The target is a bacterial cyclin N-terminal domain-containing protein, and the sequence shown may be just one domain of it.

Target sequence: MNIEPSDISDTEFIRQLEQLQLAPKHFNHLGHLRLTWLYLQHFPADIASAKVCQTISNYARYLNAPQKFHLTVTCTLVQIIAQRMQRSHHDNWRAFYCDNKDLLENTIELVQQCFSIDIFELEIARTQLIEADLYTFQ

Starting minibinder: QLSEFEELFEELIEALENSGQPPEFIELLARIFRRLIRRLRQASEESKEKEIKVFREFISFAQAILRNQ

The two are predicted to dock like this:
């Protein structure tokens, strides 16, 4: 699992990813979490969900790797990160990442505990949003 | 005013469908719209202005998708 921080600035990371110019080595799980956190600095969780989904799916399609996009997991992670931000403040991405390493290390468990069904085994969850039924995000 | 927001969103959804956006993405946008409308209907006087602002930001996001086609 790649856990090294990117040396690209937050502004450049967003710009390069949105413009399909980001080097593929930065398009990993850590990069997805970074994008999510950065959008949540400027957008409410629902809007951030739509933006993350648009940006990640566009980039995955550009790389001919559409399977790297999972709609239900992506939206659930946005809500999880948004909730954590309500509980504590961080000045930058690195500070947030250092306090929330379980988002990288235990992602499957964190997402799956929000659902009564196994959403990682449910193929339709990749392309249709399944609402979390075991946890209410506020 | 809520009927005006609903009418605007229906027009935006139709335009997004005609622009070739993926059906699953359009469905996500529709679900978000319904949630925001529900929040606005349930908003206290204290939170109503905040919820309207979020709704307008969402509409601006959807409109920007059409302009970038």

All structures and binding outcomes described here came from computational prediction, and none was measured.

The first variant, E27N, was a better predicted binder than the starting design. The binder's Glu27, in helix 2, had only grazed the target's Gln128, and Asn27 made no lasting contact at all. The contacts therefore did not explain the gain, although removing a negative charge at the edge of the interface may have helped. This variant became the reference.

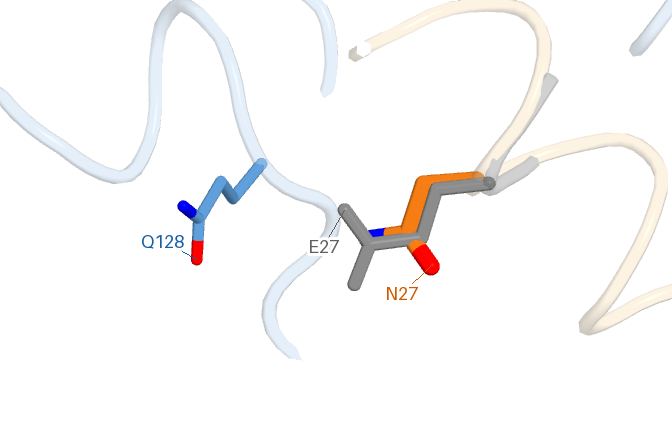
E27N near the target's Gln128, with the old side chain in gray, the new one in orange and target residues in blue. These views use one predicted model apiece and draw its polar contacts as dashes; the text goes by what most predictions agree on, which may be fewer bonds.

E24Y scored about level with the reference. Glu24, also in helix 2, had rested against the target's Thr127. The tyrosine instead hydrogen-bonded to the target's Ser57 and lay against Phe69 and Leu71, while the binder's Arg31 drew closer to the target's Glu131. An aromatic ring suits such hydrophobic neighbors, but the new contacts apparently only made up for what was given up, and Glu24 stayed.

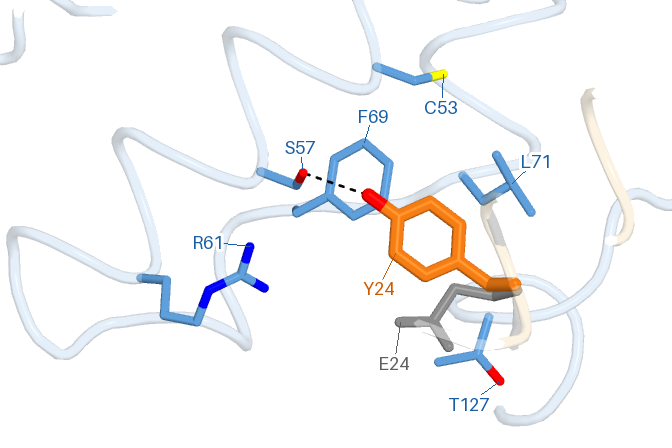
E24Y with the target's Ser57, Phe69, Leu71 and Thr127 among the surrounding residues.

With F25Y and V54Q together, the modelled interaction got much weaker. Phe25 had sat against the target's Ala50 and Gln54; tyrosine kept the Gln54 contact and hydrogen-bonded to the backbone of Ala50. In helix 3, the binder's Val54 had touched the target's Pro44, whereas glutamine found no stable partner. The binder's Phe58 also reached Ala50. Adding polar groups at two hydrophobic positions probably cost more than the hydrogen bond returned, and neither change was kept.

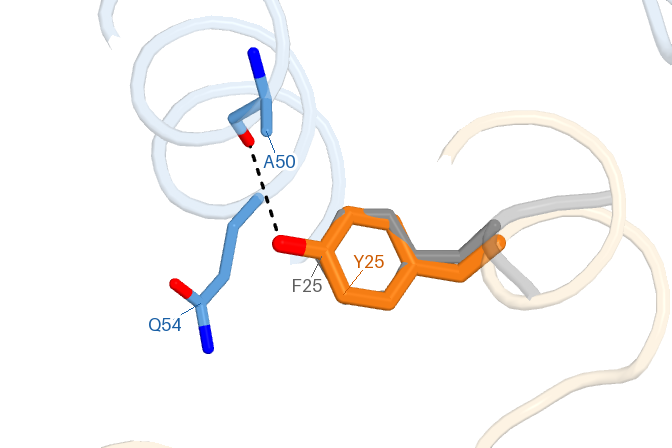
F25Y beside the target's Ala50 and Gln54.

The pair R31N and E57W was far inferior by the score. The binder's Arg31 had lain along the target's Leu129 and formed a salt bridge with Glu131, but the short, neutral asparagine only brushed Leu129. Trp57, in helix 3, settled against the target's Pro44, which Glu57 had hardly reached, and the binder's Ile32 picked up Ala50. The lost salt bridge was a plausible cause, though the bulky tryptophan could also have contributed.

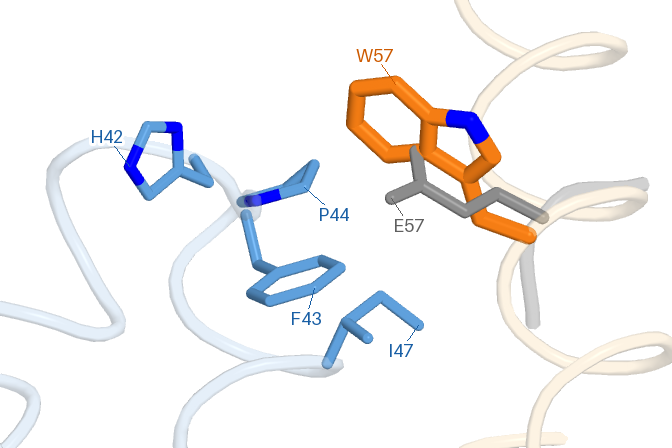
E57W next to the target's His42, Phe43, Pro44 and Ile47.

R35A with L36I gave a much poorer predicted binder. Arg35, in helix 2, had formed salt bridges with the target's Asp46 and Glu131, and alanine had no steady contact with anything. At binder position 36, leucine and isoleucine alike just skimmed Asp46. The likelier explanation was that this acidic part of the target had lost a positive partner, but the two changes were not separated.

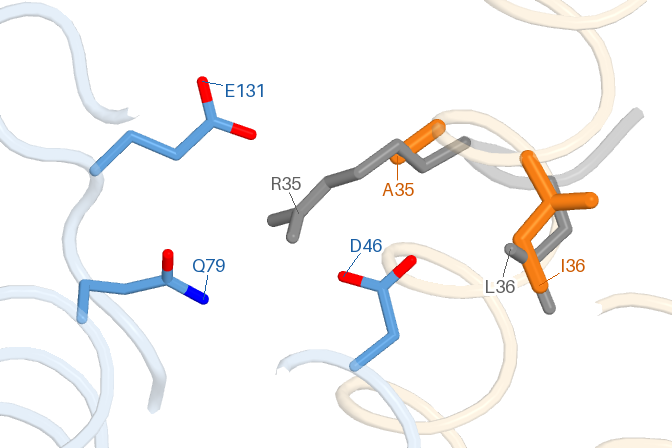
R35A and L36I with the target's Asp46, Gln79 and Glu131.

E24K scored far below the reference. Where Glu24 had leaned on the target's Thr127, the lysine variant could not be placed reliably on the target, so there were no new contacts to interpret. Since neutral tyrosine had been tolerated here, the trouble may have been the added positive charge, perhaps through repulsion from the target's nearby Arg61.

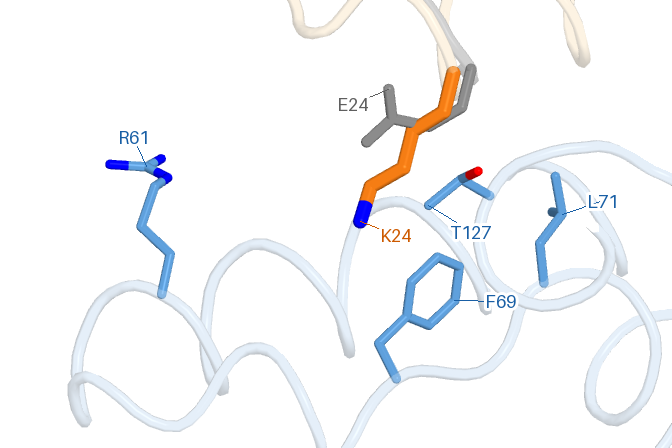
E24K with the target's Arg61, Phe69, Leu71 and Thr127.

Combining F25R and L28F made the modelled interaction far weaker, and the binder's position became uncertain. In the reference, Phe25 covered the target's Ala50 and Gln54, while Leu28, a turn further along helix 2, nestled against Cys53 and Cys75. A charge in a largely nonpolar spot or a large ring in a leucine-sized space could each have disrupted the fit.

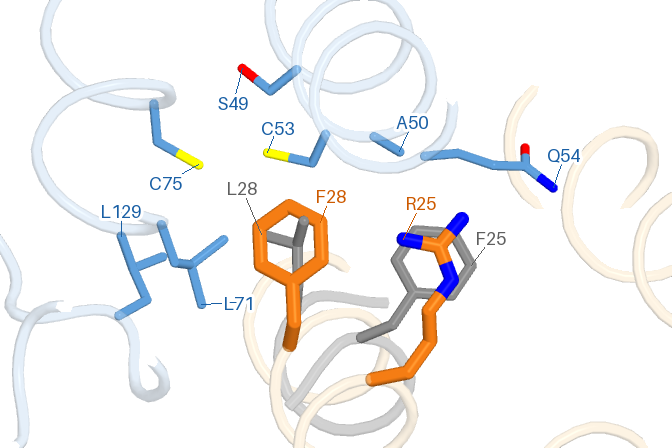
L28F and F25R among target residues including Ala50, Cys53, Gln54 and Cys75.

L28I on its own was far inferior by the score. Leucine's contacts with the target's Cys53 and Cys75 gave way to a complex with no dependable arrangement. Isoleucine has the same size and similar hydrophobicity, but it branches closer to the backbone. That such a small change mattered so much suggested that this site selects for shape as well as for nonpolar character.

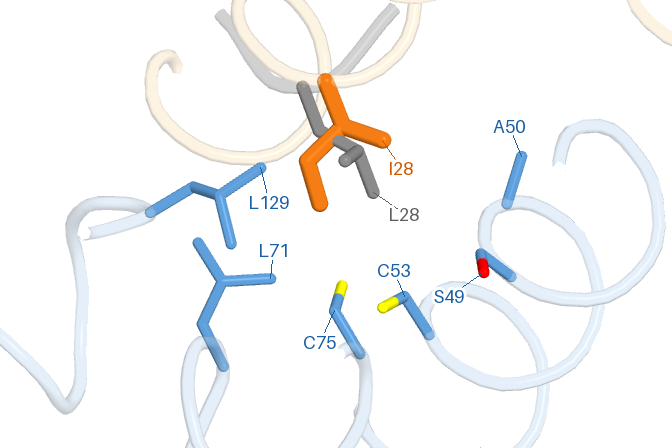
L28I with the target's Cys53, Leu71, Cys75 and neighboring residues.

The variant carrying E24Q and L29P was a much poorer predicted binder, with no trustworthy binding geometry. Glu24 had contacted the target's Thr127, and Leu29 had only lightly touched Ala50. Proline lacks the backbone NH needed for helical hydrogen bonding, so it may have distorted helix 2 right beside the binder's Leu28. The effect of the glutamine could not be judged separately.

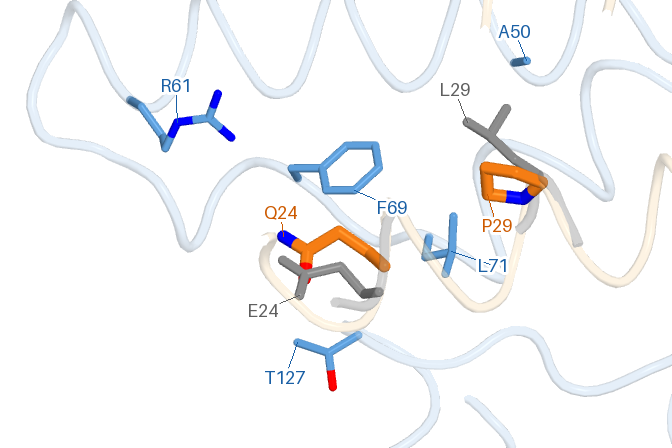
E24Q and L29P with the target's Ala50, Arg61, Phe69, Leu71 and Thr127.

R35H plus F61L scored well below the reference, by a large margin, and the prediction did not settle on a placement. Arg35 had paired with the target's Asp46 and Glu131, and the binder's Phe61, in helix 3, had spread across Ala50, Lys51 and Gln54. Histidine is shorter than arginine and mostly uncharged, and leucine offers less surface than phenylalanine, so both helices may have lost some hold.

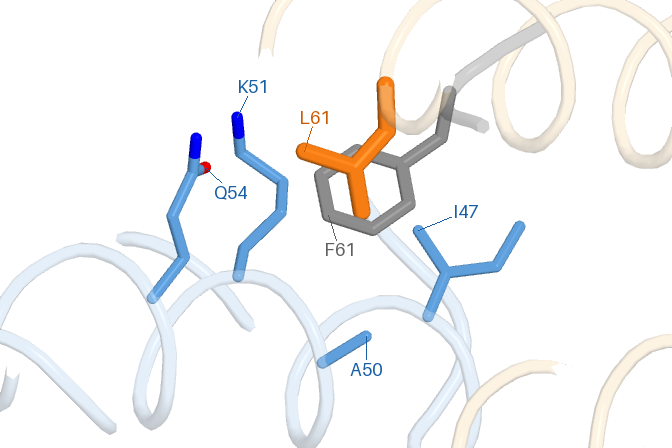
F61L facing the target's Ile47, Ala50, Lys51 and Gln54.

With P22A, the modelled interaction got weaker. Pro22, in the loop before helix 2, had made glancing contact with the target's Arg61, and alanine lost it. So faint a contact seemed too little to explain the drop. Proline's rigidity may also have helped set up the start of the helix, and it was retained.

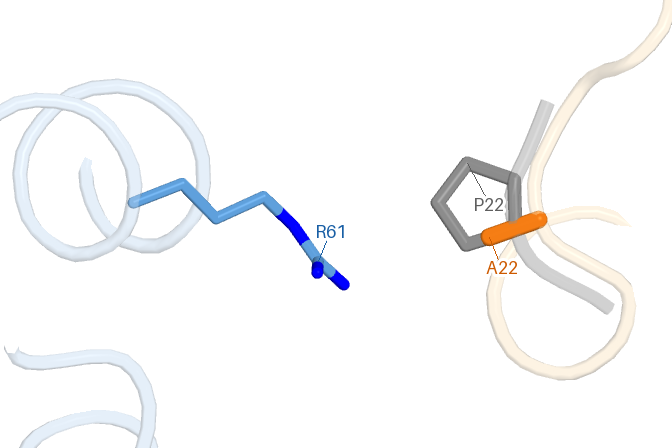
P22A near the target's Arg61.

R35K together with E57M was superior by the score. Lys35 gave up arginine's salt bridge to the target's Glu131, but kept the one to Asp46 and lay closely against that residue. Glu57 had scarcely reached the target's Pro44 and Ile47, whereas Met57 contacted both, along with Phe43. A flexible nonpolar chain plausibly suited that hydrophobic patch better than a carboxylate, though the credit could not be divided. Both changes joined E27N in the new reference.

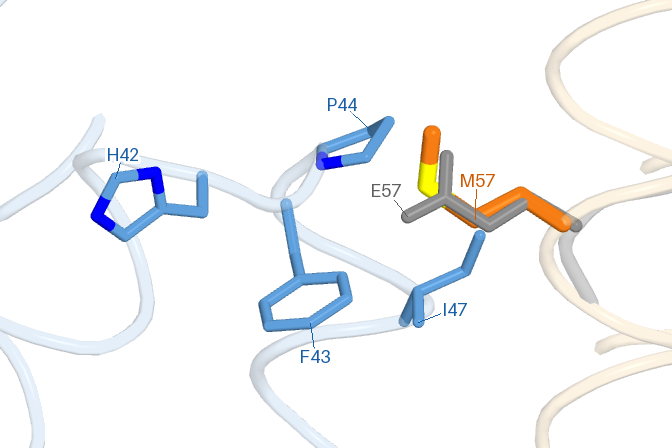
E57M beside the target's His42, Phe43, Pro44 and Ile47.

L28F paired with F61D made a far poorer predicted binder, whose location on the target was unresolved. The changes replaced Leu28, against the target's Cys53 and Cys75, and the binder's Phe61, against Ala50, Lys51 and Gln54. Phenylalanine may have crowded the first site, while a small charged aspartate would be a poor substitute for a broad ring at the second, even with Lys51 nearby.

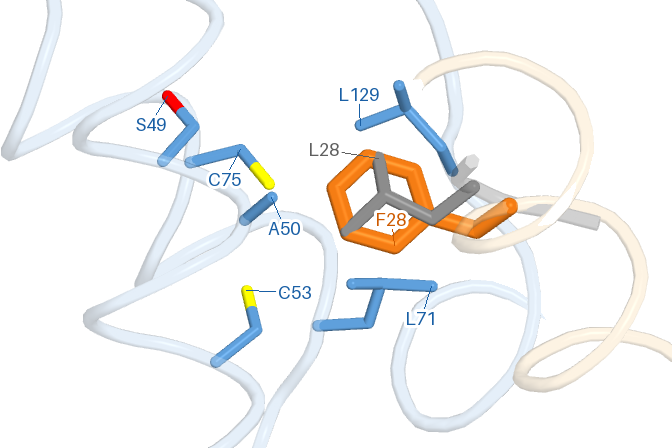
L28F with the target's Cys53, Leu71, Cys75 and surrounding residues.

L28N and V54I together scored far below the reference. Asn28 lost leucine's close fit against the target's Cys53 and Cys75, and only skirted Leu71, Cys75 and Leu129. The binder's Ile54 kept the same Pro44 contact that valine had made. This pointed toward position 28, where a polar amide was likely a poor match for the nonpolar surroundings, although V54I was not tried alone.

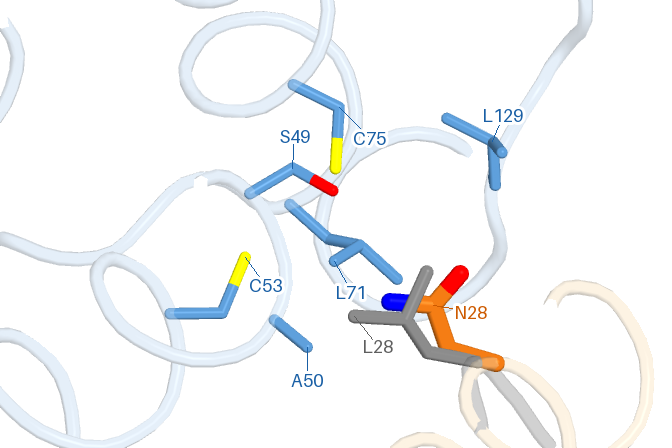
L28N with the target's Cys53, Leu71, Cys75, Leu129 and their neighbors.

F25I with F58M made the modelled interaction stronger. Phe25 had contacted the target's Ala50 and Gln54; Ile25 left Ala50, kept Gln54 and reached Cys53, Ser57 and Phe69. In helix 3, Met58 held phenylalanine's contact with the target's Ile47 and added Ala50. Elsewhere, the binder's Pro22 closed in on the target's Arg61, Leu29 on Ala50 and Val54 on Ile47, while Met57 lost Phe43. Replacing two rigid rings with slimmer side chains may have let the helices seat more closely. The pair was carried forward as the new reference.

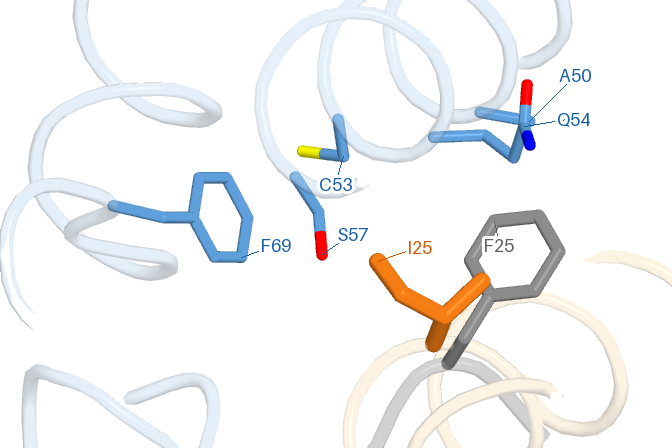
F25I with the target's Ala50, Cys53, Gln54, Ser57 and Phe69.

The combination of F61I and I65Y was far inferior by the score. Compared with phenylalanine, the binder's Ile61 kept the target's Ala50 and Lys51 but exchanged Gln54 for Ile47. Tyr65, further along helix 3, retained isoleucine's Gln54 contact and added hydrogen bonds to the backbone of Ala50 and Gln54. Meanwhile the binder's Ile25 lost Gln54 and Leu29 lost Ala50, suggesting that the new bonds came at the expense of helix 2's fit.

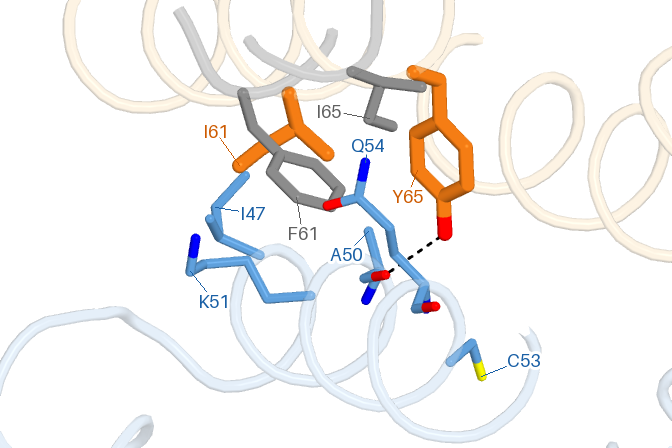
F61I and I65Y with the target's Ile47, Ala50, Lys51, Cys53 and Gln54.

I25L with R31N yielded a much poorer predicted binder. Leu25 touched only the target's Gln54, losing Cys53, Ser57 and Phe69. Asn31 stayed against Leu129 but lacked arginine's salt bridge to Glu131, and the binder's Leu29 came away from Ala50. There were gains too: Glu24 met the target's Phe69, and Asn27 contacted Gln128 and hydrogen-bonded to the backbone of Leu129. These apparently could not offset the losses, and either change might have been responsible.

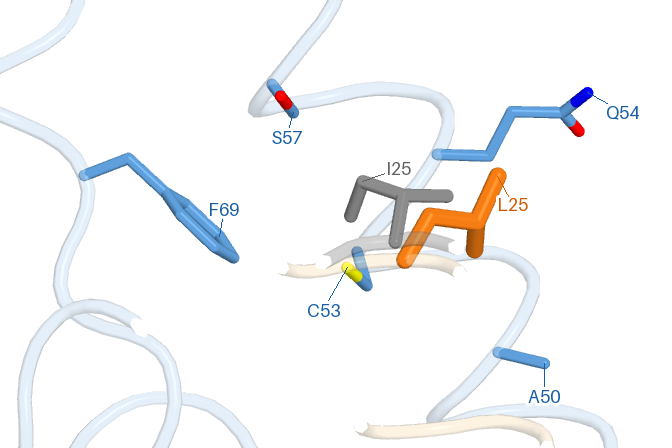
I25L with the target's Ala50, Cys53, Gln54, Ser57 and Phe69.

E24A and L29F left the modelled interaction essentially unchanged. Ala24 still touched the target's Thr127, suggesting that this contact did not need a carboxylate. Phe29 kept leucine's contact with Ala50 and extended to the target's Gln54. Both positions seemed to allow some variation, unless the two effects cancelled, and the reference stayed as it was.

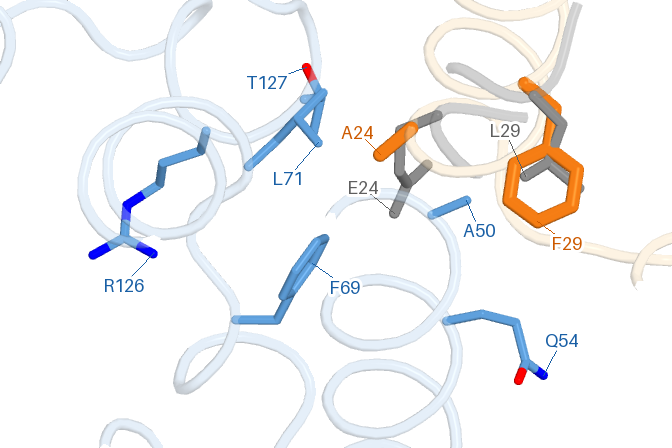
E24A and L29F among target residues including Ala50, Gln54 and Thr127.

I65V scored about the same as the reference. Valine met the target's Gln54 just as the binder's Ile65 had, so isoleucine's extra carbon probably contributed little. The change was not adopted.

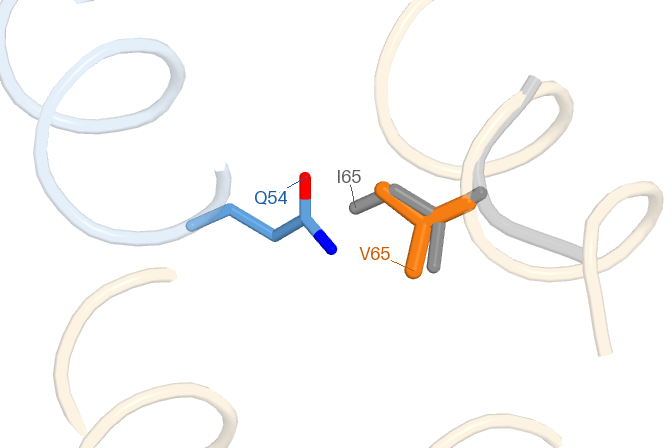
I65V beside the target's Gln54.

The best design overall carried F25I, E27N, R35K, E57M and F58M. It was a far better predicted binder than the starting design, and its interface was modelled with confidence.

Final sequence: QLSEFEELFEELIEALENSGQPPEIINLLARIFRKLIRRLRQASEESKEKEIKVFRMMISFAQAILRNQ

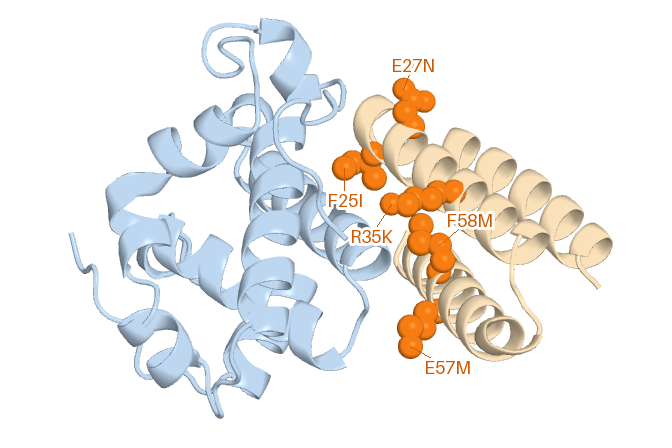
The final complex, with the target in pale blue, the binder in pale orange and side chains that differ from the start as orange spheres.

For this target, the predictions favored a closely fitted nonpolar face on binder helices 2 and 3. Leu28, against the target's Cys53, Leu71 and Cys75, had the clearest requirement: even isoleucine scored far lower, as did pairs containing phenylalanine or asparagine. Isoleucine at 25 and methionine at 58 were favored together, reaching the target's Phe69 and Ile47 respectively. The binder's Val54 and Met57 covered the target's Pro44 and Ile47, and Ile32 lay against Asp46 and Ala50. Phe61 appeared to need its ring against Ala50, Lys51 and Gln54, although it was only ever replaced alongside another change.

Beside that face, the predictions favored long, positive side chains: Arg31 for the target's Glu131, and lysine or arginine at 35 for Asp46, which the untested Arg39 also bridged. They preferred proline at binder position 22 over alanine, and asparagine at 27 over glutamate. Positions 24, 29 and 65 allowed more freedom, but lysine at 24 was strongly disfavored, as were the pairs containing proline at 29 or tyrosine at 65. Above all, they argued against reshaping Leu28, removing the positive partners of Asp46 and Glu131, or trading close nonpolar fit for extra hydrogen bonds.